# A nanobody against the helical face of a DUF3574 protein

## The starting design and its seat

The target was a DUF3574 domain-containing protein from Alphaproteobacteria, possibly just one domain of it. All structures and outcomes here come from a structural model, and none has been verified by measurement.

Target sequence: MKAAGAILGILLLSGCATLPRAACPAGEKSMLTVQLFFGRNIGGKPGVSDADFRAFSDDELTPRFPDGLTVLDGGGQWKGADNTLIREASKVVMVVATPSRDLTRRVEAARAAYVTRFHQDSVMVVTQQACVGF

Starting nanobody: QVQLQESGGGLVQPGGSLRLSCAASGSVSSILLHGWYRQPPGKQREWVATIDVDGHTSYADSVKGRFAISRDNAKNTVYLQMNDLKPEDTAVYYCNAALPGSSSWGQGTQVTVSS

In silico complex, binder last:
């Protein structure tokens, strides 16, 4: 009987073709996590103090993300244009929110406010979809 | 591109008032944030006040309660009302408009507070 070869062929196709996208665990919802990376150098030197950042967060982050944000201390490094190693302390802010056009605009305004206030080139933003429980 | 033109600077006695204006032209619908900055003699440019498209305002501690930023959307103009001026407020005042990935600066207007 050729039935065993047909069953094996079906199993191979099922095992290798596609995997379904995992749903969030019970009690969690699909949301966005937005991470903002605020560099603390001004003109290549340490410049944004903890007090400066706390004021910025109170003035520009909390009003735009009133449901909450988390601030972490961090540090970054990279190769500059002349291939020298650059190191910079940072503040990393995480926001969890539902996707919307309004969220995107609020994130962009917060980044712009930091850039102009502290003479920055840019603020890196990372946006990810995640399962989130409260 | 956005072009910015400041006006309203001048000489004023301590305790006096001035109103600065910043007229924007060009791609004004792309502006995320307007700001006022100042450069005191011999110092770096420093932040003064900010207003975004939602009307949220912020102020440097040194000017809180004395300065007020506002926007007239029909005229694409941002204002800085400066009250109770002090000698420390003497600077060239610059307007800034922040866009995604870039910004535009005006040429500046001189404010001098002198007794």

Residues are numbered sequentially along each chain, without an antibody numbering scheme.

The nanobody lay against a helical surface. In CDR1, Leu32 rested on the target's Glu108 and Leu33 on its Ala113. From the framework, Tyr37 hydrogen-bonded to the target's Thr116 and Trp47 lay against its Arg117.

CDR2 met a more charged region. Asp52 formed a salt bridge with the target's Arg64, while Val53 and Asp54 engaged its Arg105, with Asp54 also near its like-charged Asp102. The binder's His56 and Ser58 bonded to the backbone of target Asp59, and Ser58 also to target Glu60.

Each step tested a mutation on the incumbent, the best design up to that point.

## The target's alanine patch and Arg64

Step 1 changed the binder's Ala98, in CDR3, to Val. The alanine had only grazed the target's Ala112 and Thr116. The mutation was predicted to compromise affinity severely. No reliable pose emerged, so the cause is uncertain, but a branched side chain may have needed more room than this spot offered.

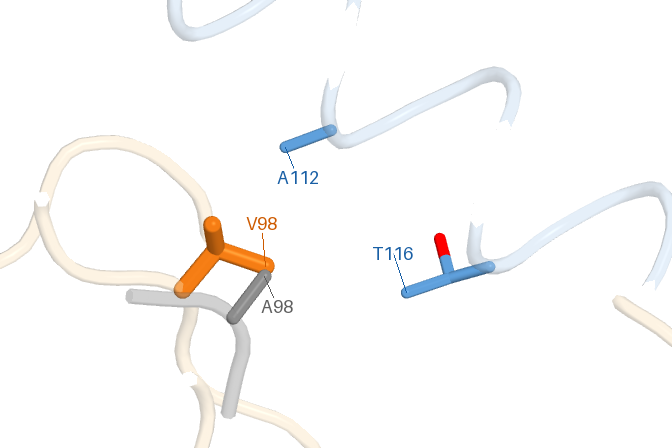
Ala98 to Val beside the target's Ala112 and Thr116, with the old side chain in gray, the new one in orange and target residues in blue. Here and below, any dashes link polar atoms that lie close in one sampled model; only those that persist from model to model count as bonds in the text.

Step 2 changed Leu33 to Asn, replacing the CDR1 side chain that lay against the target's Ala113. Contact with the target was expected to weaken sharply, and the model could not settle on a placement. Asparagine is close to leucine in size, but an alanine methyl group offers its amide no hydrogen-bond partner.

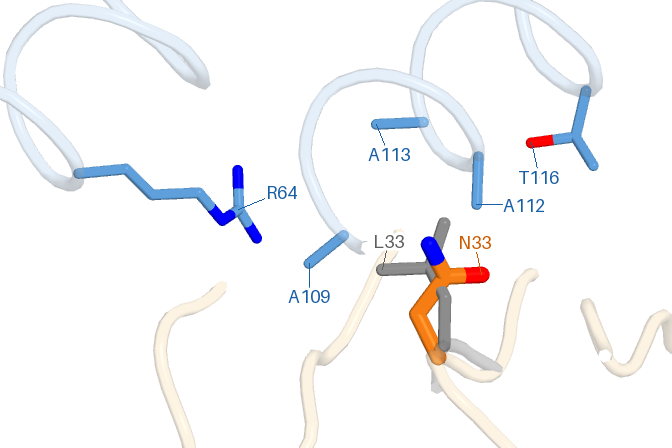
Leu33 to Asn, overlaid on the incumbent's pose near the target's Ala109, Ala112 and Ala113.

Step 3 changed Asp52 to Tyr, at the CDR2 position paired with the target's Arg64. The modelled complex was likely far looser than the incumbent's, and its geometry was unresolved. Tyrosine removed the negative charge and added a large ring, and this step alone could not separate those effects.

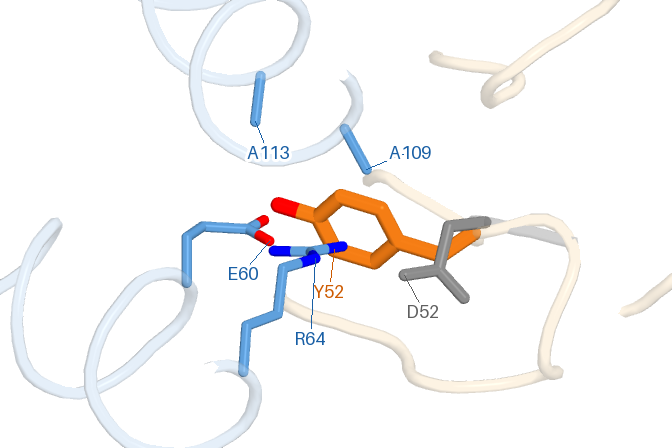
Asp52 to Tyr, overlaid on the incumbent's pose near the target's Glu60 and Arg64.

## Between the target's Thr116 and Glu60

Step 4 changed the binder's Asn96, at the base of CDR3, to His. The asparagine had just brushed the target's Thr116. Versus the incumbent, the variant was predicted to bind worse. His96 did pack against that threonine, so the new contact did not explain the loss.

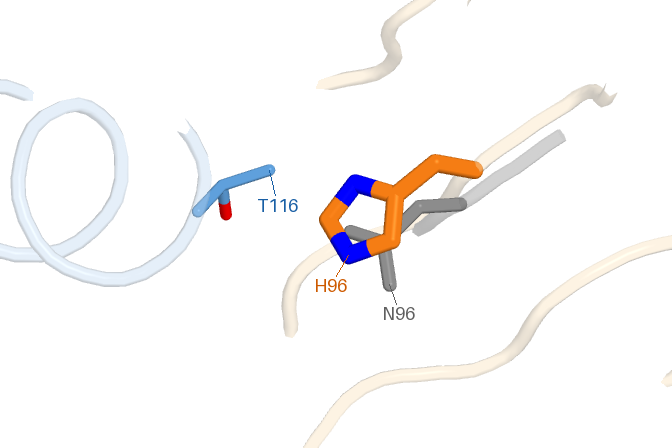
Asn96 to His beside the target's Thr116.

Step 5 changed Thr50 to Asp in CDR2, where the threonine had made glancing contact with the target's Glu60. The mutation lowered predicted affinity. Asp50 put a negative charge next to that glutamate, and repulsion probably shifted the binder. The binder's Lys64 gained a salt bridge to target Asp59, but Tyr37 lost its hydrogen bond to target Thr116 and Val53 came away from target Arg105.

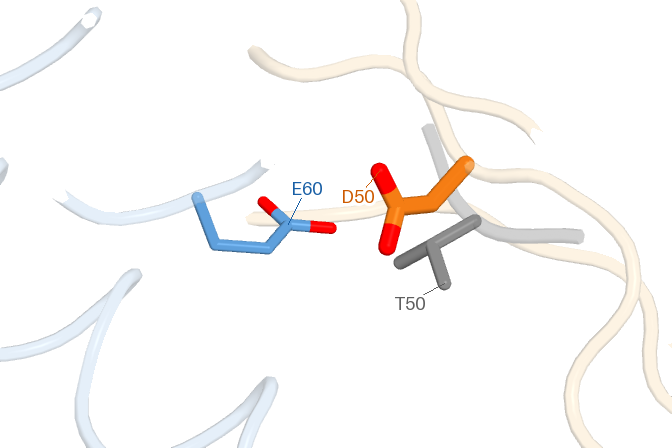
Thr50 to Asp beside the target's Glu60.

Step 6 changed the binder's Asp52, the partner of the target's Arg64, to Gln. Binding was expected to weaken greatly, and no dependable pose was found. Glutamine can hydrogen-bond to arginine, but it is neutral and longer than aspartate, so it could not reproduce the salt bridge.

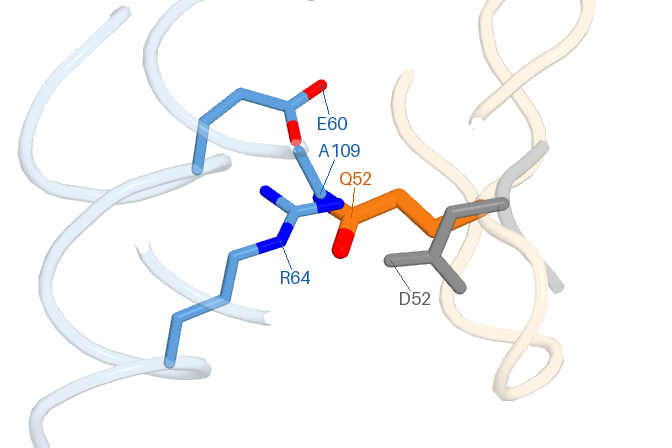
Asp52 to Gln, overlaid on the incumbent's pose near the target's Glu60 and Arg64.

Step 7 changed the binder's Leu33, seated on the target's Ala113, to Phe. The complex was predicted to be much looser than the incumbent's, with no clear binding arrangement. Since both a polar amide and a hydrophobic ring had fared badly, the position seemed to need leucine's shape as well as its nonpolar character.

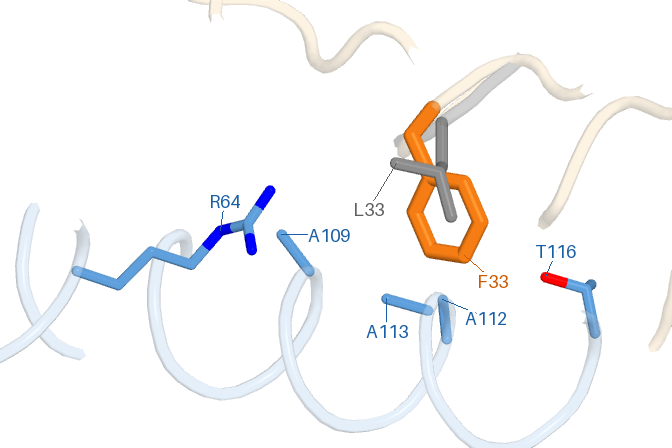
Leu33 to Phe, overlaid on the incumbent's pose near the target's Ala109, Ala112 and Ala113.

Step 8 changed the binder's Asp52 to Asn, again at the salt bridge with the target's Arg64. This variant was predicted to bind far worse and could not be placed reliably. Asparagine nearly matches aspartate in size and shape, making this the cleanest test of the position. Loss of the negative charge was the likeliest explanation for all three replacements.

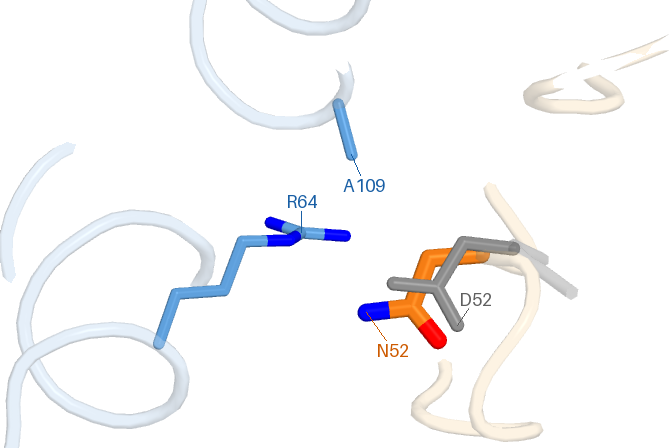
Asp52 to Asn, overlaid on the incumbent's pose near the target's Arg64 and Ala109.

## The target helix from Ala112 to Thr116

Step 9 changed the binder's Ser103, in CDR3, to Ile. The serine had no consistent contact with the target. The mutation boosted predicted affinity. Ile103 packed against the target's Val115 and Thr116, and probably helped by covering nonpolar surface that the short, polar serine had left unused. This variant became the incumbent.

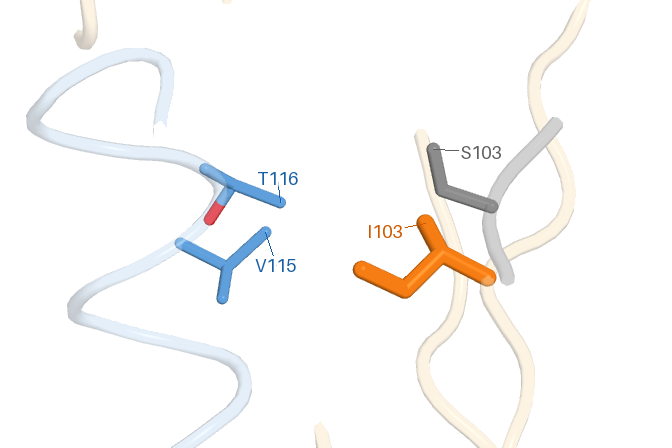
Ser103 to Ile beside the target's Val115 and Thr116.

Step 10 applied Leu33 to Asn with Ile103 in place. The binder's leucine now rested on both Ala112 and Ala113 of the target. Contact was expected to weaken drastically, and again no trustworthy pose resulted. The added CDR3 packing apparently could not offset a polar group on the alanine patch.

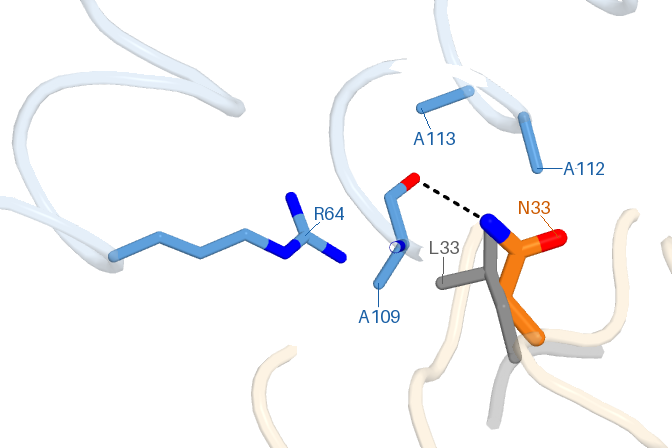
Leu33 to Asn near the target's Ala109, Ala112 and Ala113.

Step 11 applied Ala98 to Val on the same incumbent, whose alanine lightly touched the target's Ala112. The modelled complex was likely looser, though the drop was smaller than in step 1. Val98 packed on that target alanine, while the binder's Val53 and Asp54 both lost hold of target Arg105. The extra bulk may have propped the binder away from its CDR2 contacts, consistent with limited room in both tests.

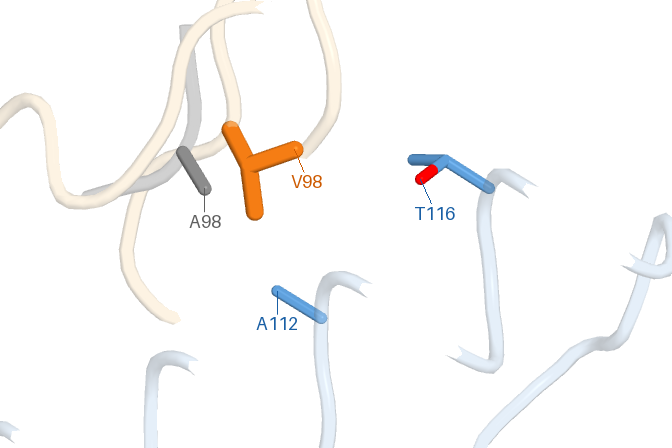
Ala98 to Val beside the target's Ala112 and Thr116.

## The flanks of the site

Step 12 changed His56 to Lys in CDR2. The histidine had bonded to the backbone of the target's Asp59 and leaned on its Pro63. Versus the incumbent, the variant was predicted to bind worse. Lys56 kept those contacts and added a salt bridge to target Glu60, but it also approached the positively charged target Arg64. Elsewhere, the binder's Arg45 gained packing on target His119, and Ser58 lost packing on target Asp59. Repulsion beside the arginine that Asp52 engaged may have outweighed the gains.

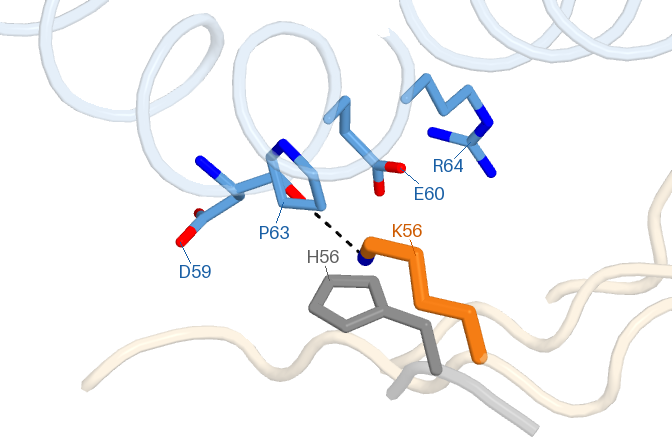
His56 to Lys among the target's Asp59, Glu60, Pro63 and Arg64.

Step 13 changed Leu32 to Ile in CDR1, where the leucine lay against the target's Arg105 and Glu108. The mutation raised predicted affinity. Ile32 kept the same partners, and the binder's framework Arg45 gained packing on target His119. That contact had also appeared in step 12, so it was no guarantee of improvement. Isoleucine's branching may have seated the loop better, but the contacts left the reason open. The new incumbent carried Ile32 and Ile103.

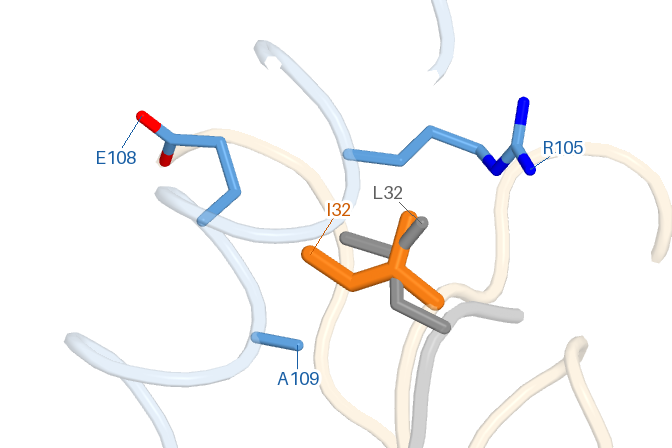
Leu32 to Ile beside the target's Arg105, Glu108 and Ala109.

Step 14 changed the binder's Asn96, still only skimming the target's Thr116, to Thr. Binding was expected to weaken. Thr96 made no lasting contact with the target. Histidine had increased contact here and also fared worse, so asparagine's value may have lain in supporting the binder's own CDR3 conformation.

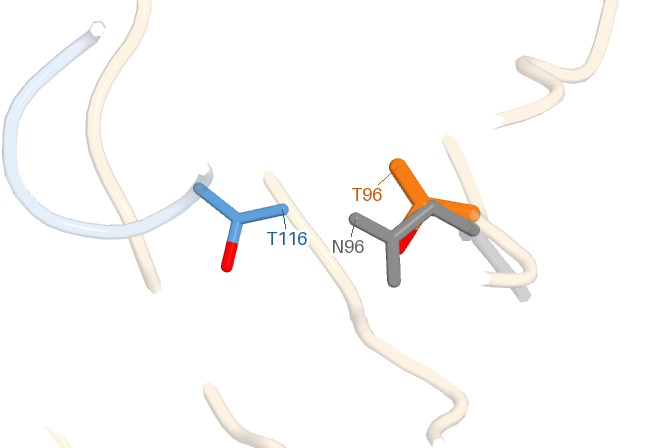
Asn96 to Thr beside the target's Thr116.

Step 15 changed Pro100 to Lys, at a CDR3 position with no regular target contact. The complex was predicted to be looser than the incumbent's. Lys100 only grazed the target's Glu108, forming no salt bridge, and the binder's Arg45 lost its backbone hydrogen bond and packing with target His119. Removing proline's constraint may have relaxed the loop and altered how the binder sat.

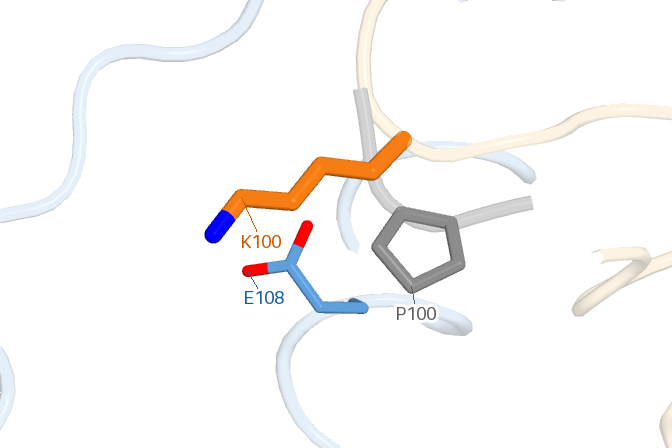
Pro100 to Lys near the target's Glu108.

## The resulting interface

The best design overall came from step 13 and combined Ser103 to Ile with Leu32 to Ile. It was predicted to bind far better than the starting design, although confidence in its modelled interface was only moderate.

Final nanobody: QVQLQESGGGLVQPGGSLRLSCAASGSVSSIILHGWYRQPPGKQREWVATIDVDGHTSYADSVKGRFAISRDNAKNTVYLQMNDLKPEDTAVYYCNAALPGSISWGQGTQVTVSS

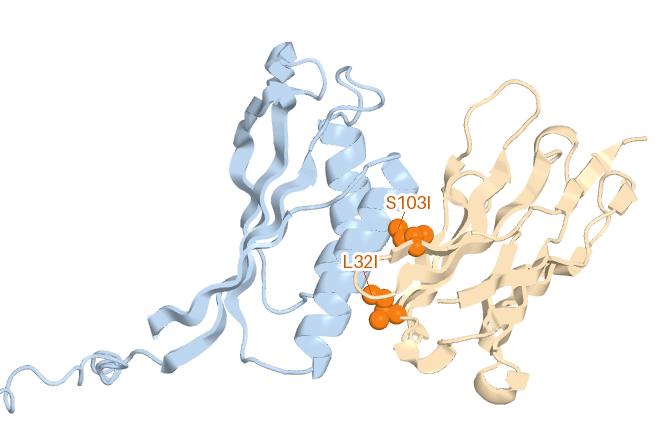
The final complex, with the target in pale blue, the binder in pale orange and the side chains that differ from the start as orange spheres.

## What the target wants from a binder

The predictions favored a well-fitted nonpolar surface along the target's helix: Leu at binder position 33 over target Ala112 and Ala113, Ile at 103 against target Val115 and Thr116, and Ile at 32 against target Arg105 and Glu108. They also strongly favored Asp at binder position 52, opposite target Arg64.

Other contacts supported the final model but were never tested by mutation. The binder's Tyr37 and Trp105 met target Thr116, Trp47 met target Arg117, and Arg45 met target His119. In CDR2, Val53 and Asp54 held target Arg105, and Ser58 held target Asp59.

The predictions argued against a neutral residue at binder position 52, a polar or aromatic one at 33, and added bulk at 98. They also disfavored an acid at 50 beside target Glu60 and a lysine at 56 beside target Arg64. The binder's Asn96 and Pro100 were best left in place despite touching little or nothing. New contacts alone were a poor guide, and the favored mutations added or refined nonpolar packing while leaving the CDR2 salt bridges intact.